# Substitutions in a minibinder against cysteine-rich repeat secretory protein 26

The target was cysteine-rich repeat secretory protein 26 from Arabidopsis thaliana.

Target sequence: QNVTNDYLNHQCNNTQGRYTHGSTFEKNLNQVLHNISNLDLRYGYAYVSNVVAYKVSKDPNIVFVLLQCRGDSFGSKCHSCLSTAVSGLRERCPGNRGATIWYDQCLLEISSVDSEGRIHYKRMFYMQNPTNVTNDPKRFEDKRRDLLHKLMLEATKDSKENGAKGLLYAVGEMRIGRNKMYAMVQCTQDLWQTGCHVCLEWITQMKYGEFFYRKPGGRVCGRSCSFRYELYPFLRR

Starting binder: MSEDDIEVSIFLNGEFKKYKFIENDDDDQAILFFVYFLEEEKLEPGDIVTLIIIKGGEEETVEVEYD

A model of the two together, with the target as the first chain:
Amino acid sequence: QNVTNDYLNHQCNNTQGRYTHGSTFEKNLNQVLHNISNLDLRYGYAYVSNVVAYKVSKDPNIVFVLLQCRGDSFGSKCHSCLSTAVSGLRERCPGNRGATIWYDQCLLEISSVDSEGRIHYKRMFYMQNPTNVTNDPKRFEDKRRDLLHKLMLEATKDSKENGAKGLLYAVGEMRIGRNKMYAMVQCTQDLWQTGCHVCLEWITQMKYGEFFYRKPGGRVCGRSCSFRYELYPFLRR
Amino acid sequence: MSEDDIEVSIFLNGEFKKYKFIENDDDDQAILFFVYFLEEEKLEPGDIVTLIIIKGGEEETVEVEYD
């Protein structure tokens, strides 16, 4: 379980400025992080501020925090990743009023500005297996695109029961010759279904498709959405 | 049916850029129209691109920040 919180990347946002030790901003940040740690995180998501009516406030010490755990990492697993991510963010982006950090099992973002519900176009990166498939790479690419497209539609389906918003997460597998491809797609839960569909269409079909040609595995991790595919199972139960 | 038809509008920083009318509730076409715009447009840091979808008199908005 401890090996599942592997660090992937971070971005320190210098345009939002900095805070000093003991400042009001730091006190508010620590309070919001504490409040999130007390949530049960049964859906693996939190977007919390230190102020309830932040839309009408110009307070420079308002703090926003987003936590999104991977769809298979909820409850105690999400708490574990949150703890790791808080420590990592303080270490890698000390004193930044804005920062994003990615782990294999979760993403954590702090900010002095409200960014809820918006797709963040440039806050993403990719990783890929350096090897190549050797047999029928075009068919392999078609199968990858098909599986990711299917999962995108599944993750963005409307929930009919009680009008509840879905989890914006889907996993699946597909046989490719003698191998099996495993994949997941996910959006942060501050998006609605259409926004998630836009974000996933962008990363799975438009922006990165050519980078994964003939690659047996890879991932894109963004502030707003992500996908991963491999020829081995990588999801926990 | 006309309630299943989709109107798509794209704005960059509040300025109208593109429009498309789509028959038969083809949400994929609306999404593809928008993501092609994102790929082709030369965006700058701070740009906000807005997708507005209208179907059956109901409006839905998606915002993208180039950051």
């Amino acid at each position: 379980q401890n090996v599942t919180n592997d660090y992937l990347n971070h971005q320190c946002n210098n345009t939002q400025g900095r805070y000093t030790h003991g400042s009001t901003f730091e006190k508010n940040l620590n309070q919001v992080l504490h409040n999130i740690s007390n949530l049960d995180l049964r859906y693996g998501y939190a977007y919390v501020s230190n102020v309830v009516a932040y839309k009408v406030s110009k307070d420079p010490n308002i703090v926003f925090v987003l936590l999104q755990c991977r769809g298979d990492s909820f409850g105690s697993k999400c708490h574990s990743c949150l703890s790791t991510a808080v420590s990592g963010l303080r270490e890698r982006c000390p004193g930044n009023r804005g920062a994003t950090i990615w782990y294999d099992q979760c993403l954590l973002e702090i900010s002095s500005v409200d960014s809820e519900g918006r797709i963040h176009y440039k806050r993403m990166f990719y990783m890929q297996n350096p090897t190549n498939v050797t047999n029928d790479p075009k068919r392999f690419e078609d199968k990858r695109r098909d599986l990711l497209h299917k999962l995108m539609l599944e993750a963005t389906k409307d929930s009919k029961e009680n009008g509840a918003k879905g989890l914006l997460y889907a996993v699946g597998e597909m046989r490719i010759g003698r191998n099996k491809m495993y994949a997941m797609v996910q959006c942060t839960q501050d998006l609605w279904q259409t926004g998630c569909h836009v974000c996933l269409e962008w990363i799975t079909q438009m922006k990165y498709g050519e980078f994964f040609y003939r690659k047996p595995g890879g991932r894109v991790c963004g502030r707003s959405c992500s996908f991963r595919y491999e020829l081995y199972p990588f999801l926990r139960r | 049916m006309s309630e299943d038809d989709i109107e798509v509008s794209i704005f960059l920083n509040g300025e109208f850029k593109k429009y498309k009318f789509i028959e038969n509730d083809d949400d994929d076409q609306a999404i593809l129209f928008f993501v092609y715009f994102l790929e082709e447009e030369k965006l700058e840091p701070g740009d906000i691109v807005t997708l507005i979808i209208i179907k059956g008199g109901e409006e839905e908005t998606v915002e993208v920040e180039y950051d």

Nothing here was measured: the structures were computed, and every binding outcome was inferred from them.

Round 1. With E39Q/L43P/V64W, the binder was predicted to grip the target far worse than the starting design, which remained the reference. Originally, binder Glu39 lay against target Trp202 and Met206, Leu43 against target Tyr121, and Val64 against target Ile119 and Tyr121. The variant could not be placed reliably on the target. Tryptophan may have been too bulky for the valine's site, or proline may have distorted its loop, but neither was tested alone.

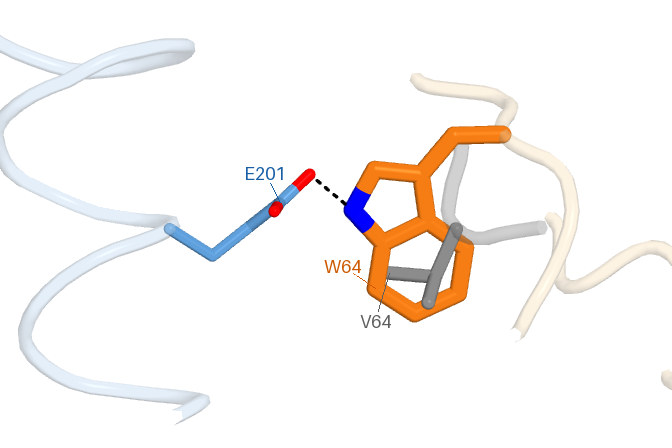
V64W near target Glu201, with the old binder laid onto the new pose, the old side chain in gray, the new one in orange and the target in blue. The close-ups each come from a single predicted structure, whose polar contacts are dashed; some don't hold up in repeat predictions, and the text doesn't count them.

Round 2. E39Q/E58K in the binder was expected to raise affinity slightly, and this design became the reference. On the binder's helix, Gln39 kept the glutamate's contacts with target Trp202 and Met206 while shedding its charge. Position 58, on the fourth strand, had no lasting target contact before or after. Binder Leu38 lost a backbone hydrogen bond to target Tyr121, so the contacts offered no clear reason for the small gain.

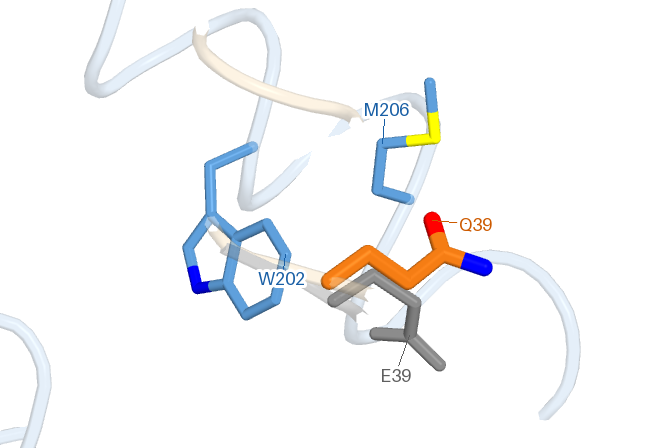
E39Q beside target Trp202 and Met206.

Round 3. Y66M was expected to leave binding about as it was, and it was not kept. Tyr66, at the end of the binder's fourth strand, had rested against target Lys122, while methionine reached both Lys122 and Tyr121. A long, flexible nonpolar side chain could apparently stand in for the ring.

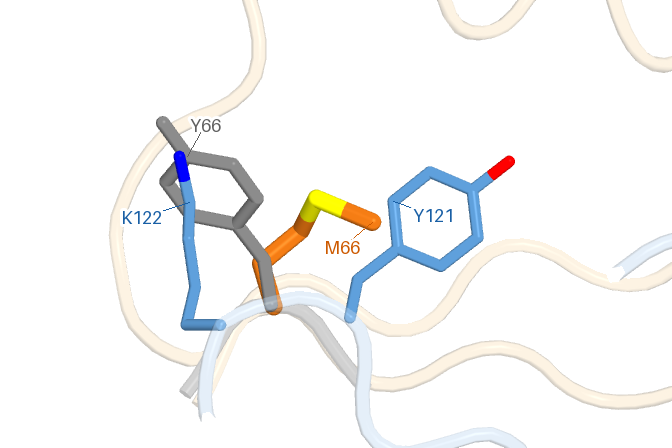
Y66M with target Tyr121 and Lys122.

Round 4. With I31S/E60L/V64F, the modelled grip was far weaker, and the reference stood. Binder Ile31 had packed from the helix against target His197, Val198 and Glu201, Glu60 had hydrogen-bonded to target Thr194, and Val64 had sat against target Ile119 and Tyr121. No trustworthy pose emerged for the variant. Serine offers little nonpolar surface, leucine's side chain cannot hydrogen-bond, and phenylalanine needs more room than valine, so any could have contributed. As in round 1, an aromatic residue at position 64 was a suspect.

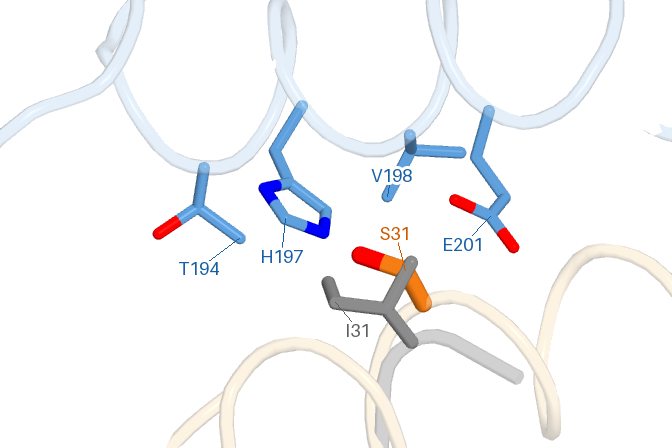
I31S with target Thr194, His197, Val198 and Glu201.

Round 5. E15V/Q39E was expected to leave affinity essentially intact, and neither substitution was carried forward. Position 15, on the binder's second strand, made no stable target contact in either form. The restored Glu39 packed against target Trp202 and Met206 and added a hydrogen bond to Trp202, while binder Leu38 regained its backbone bond to target Tyr121. These extra bonds brought no evident net benefit.

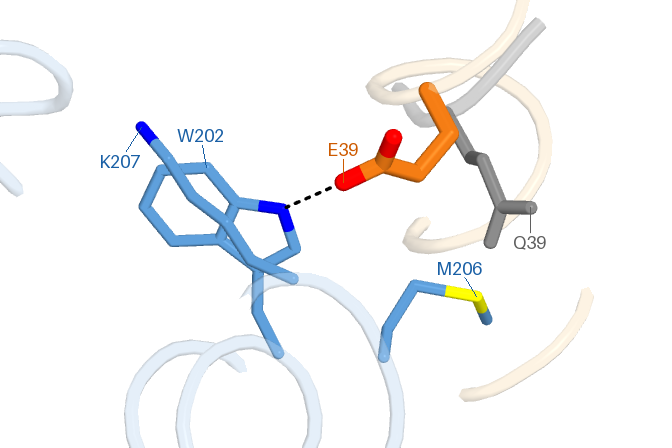
Q39E with target Trp202, Met206 and Lys207.

Round 6. I48Y was expected to weaken binding and was dropped. Ile48, on the binder's third strand, had leaned on target Arg118, whereas tyrosine found no consistent partner. The salt bridge from binder Glu63 to Arg118 also disappeared. The isoleucine may have supported the arginine in a position that the larger ring could not preserve.

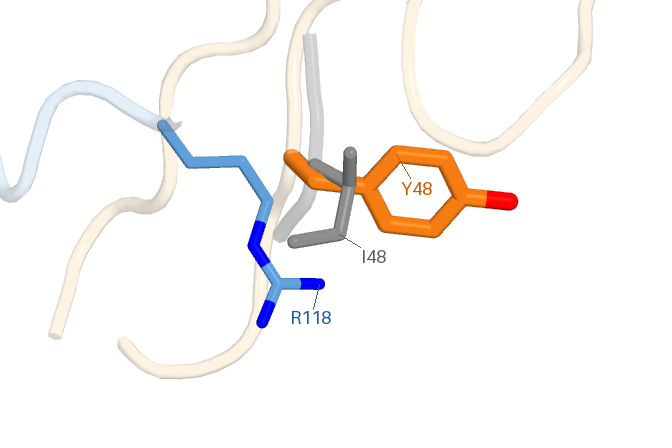
I48Y and target Arg118.

Round 7. With D28R, the binder was predicted to grip better, making this the new reference. Asp28, on the binder's helix, had only grazed target Leu153 and His197. Arginine lay against target His149 and His197 and formed a salt bridge with Glu201. The gain plausibly came from replacing a short acid with a side chain long enough to reach the histidines and pair with the glutamate.

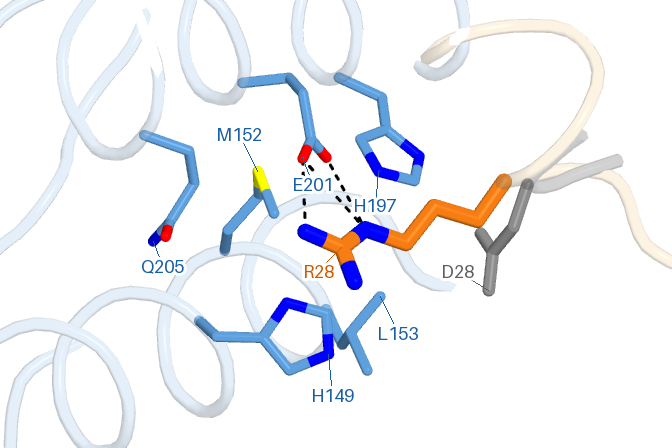
D28R among target His149, Met152, Leu153, His197, Glu201 and Gln205.

Round 8. Q39R/D67E was expected to lower affinity, so the reference stayed. Binder Arg39 still touched target Trp202 and Met206. At the binder's C-terminus, Glu67 kept the salt bridge to target Arg123 but traded a hydrogen bond to His120 for bonds to the backbone of Lys122 and Arg123, and its packing shifted from Arg123 to Lys122. Elsewhere, binder Val62 gained contact with target Ile119, and binder Lys58 came near target Lys160. That like-charge pairing, a positive charge beside nonpolar residues, or the rearranged terminus could each have been costly.

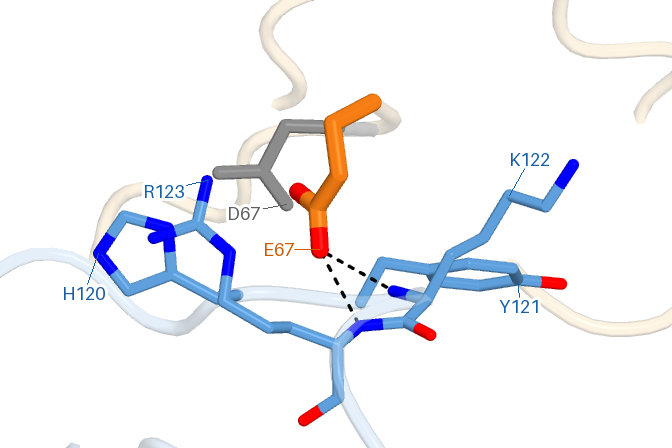
D67E with target His120, Tyr121, Lys122 and Arg123.

Round 9. Q39M was expected to make little difference to binding and was not adopted. Methionine covered target Trp202 and Met206 as glutamine had, while binder Leu38 lost contact with Trp202. Although both partners were hydrophobic, a greasier side chain here seemed to offer no advantage.

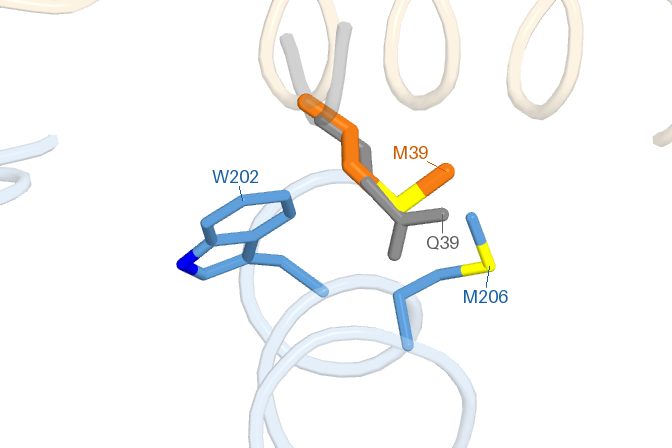
Q39M beside target Trp202 and Met206.

Round 10. With R28Y, the predicted grip was about the same, and the binder kept Arg28. Tyrosine still packed against target His149 and His197, and met Glu201 with packing and a hydrogen bond instead of a salt bridge. Elsewhere, binder Leu38 and Asp67 gained hydrogen bonds to target Tyr121, Leu38 left target Trp202, and binder Asp27 approached the like-charged target Asp158. Those shifts complicated the comparison, but reach and a polar partner for Glu201 appeared to matter more than positive charge.

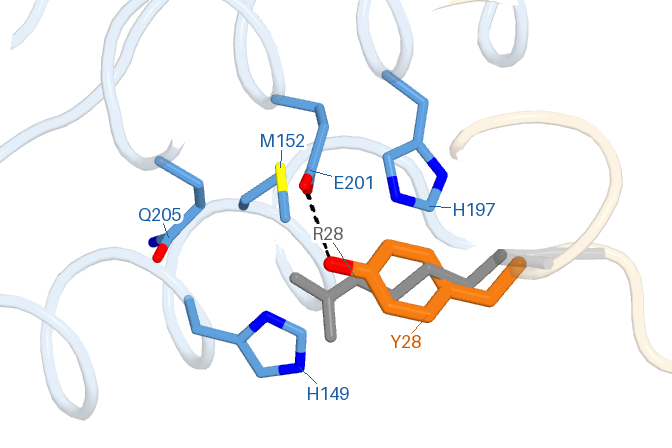
R28Y among target His149, Met152, His197, Glu201 and Gln205.

Round 11. E63Y was expected to leave affinity roughly intact, and the reference was unchanged. Glu63, on the binder's fourth strand, had made a salt bridge with target Arg118 and a main-chain hydrogen bond with target Ile119. Tyrosine retained only the main-chain bond, suggesting that the salt bridge was dispensable.

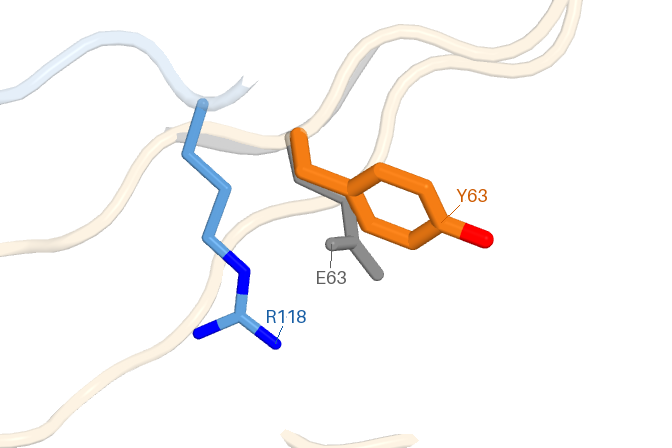
E63Y and target Arg118.

Round 12. E63D was expected to leave binding much as it was, and it was not retained. The shorter acid touched target Arg118 without forming the salt bridge and kept the backbone bond to target Ile119, which binder Val62 now also contacted. Together with round 11, this suggested that the setback in round 6 owed more to replacing Ile48 than to losing the bridge.

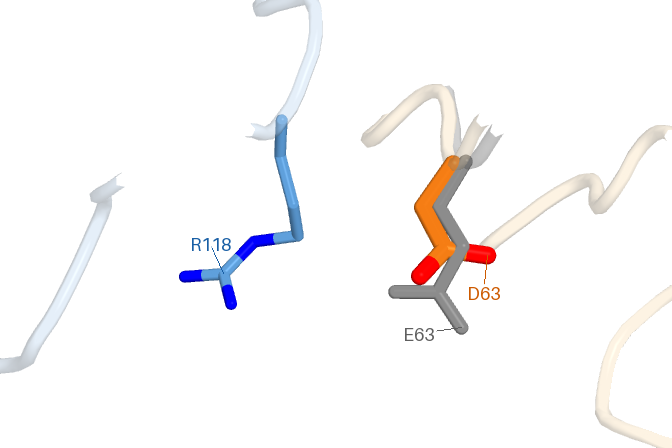
E63D and target Arg118.

Round 13. With Y66L, the binder was predicted to grip worse, and the tyrosine stayed. In this reference, binder Tyr66 lay against both target Tyr121 and Lys122, but leucine reached only Lys122. Binder Gln39 also lost target Met206, although binder Val62 gained target Ile119. Since methionine had been tolerated in an earlier reference, leucine's shorter, branched shape seemed a likelier problem than the missing ring.

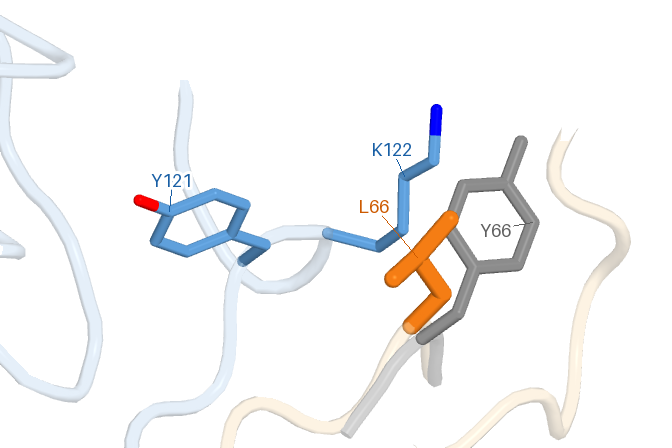
Y66L with target Tyr121 and Lys122.

Round 14. F11Y/V35L/E65I was expected to raise affinity, and all three substitutions entered the reference. Position 11, on the binder's first strand, had no persistent target contact either way. On the helix, Leu35 met target Glu201, Trp202 and Met206 as valine had, while binder Leu38 lost Trp202. On the fourth strand, Ile65 gave up a salt bridge to target Arg118, kept the backbone bonds to Ile119 and Tyr121, and added packing against His120. Leucine may have filled its site better, and isoleucine generally suits strands, but no single substitution could be credited.

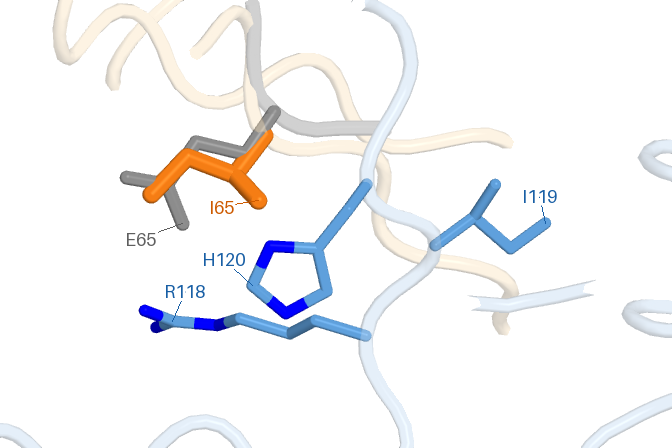
E65I with target Arg118, Ile119 and His120.

The round 14 design was the best overall, carrying F11Y/D28R/V35L/E39Q/E58K/E65I. It was predicted to bind far better than the start, with a confidently modelled interface.

Final binder: MSEDDIEVSIYLNGEFKKYKFIENDDDRQAILFFLYFLQEEKLEPGDIVTLIIIKGGKEETVEVIYD

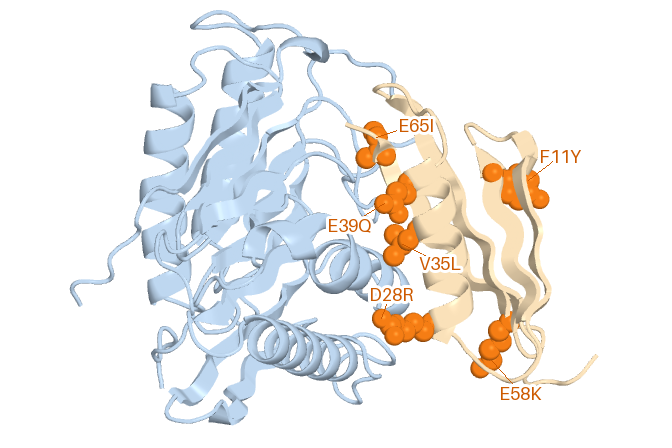
The final complex, with the target in pale blue, the binder in pale orange and side chains that differ from the start as orange spheres.

Overall, the predictions favored a binder whose helix covered the target's helical surface from His197 to Met206 and whose fourth strand paired with the target's loop at Ile119 and Tyr121. On the binder's helix, that meant nonpolar residues at 31, 32, 34, 35 and 38, alongside Tyr36, though several were never varied. Position 28 favored a long side chain able to reach target His149 and bond with Glu201, either arginine or tyrosine. Position 39 accepted glutamine, glutamate or methionine.

Along the binder's strand, the backbone bonds at 63 and 65 persisted, while their salt bridges to target Arg118 appeared optional. The predictions favored keeping binder Ile48, Glu60, Val64 and Asp67, with tyrosine or methionine at 66. They disfavored tyrosine at 48 and leucine at 66 individually. Large aromatics at 64, serine at 31, proline at 43, leucine at 60, arginine at 39 and glutamate at 67 also warranted caution, though each was seen only in combination.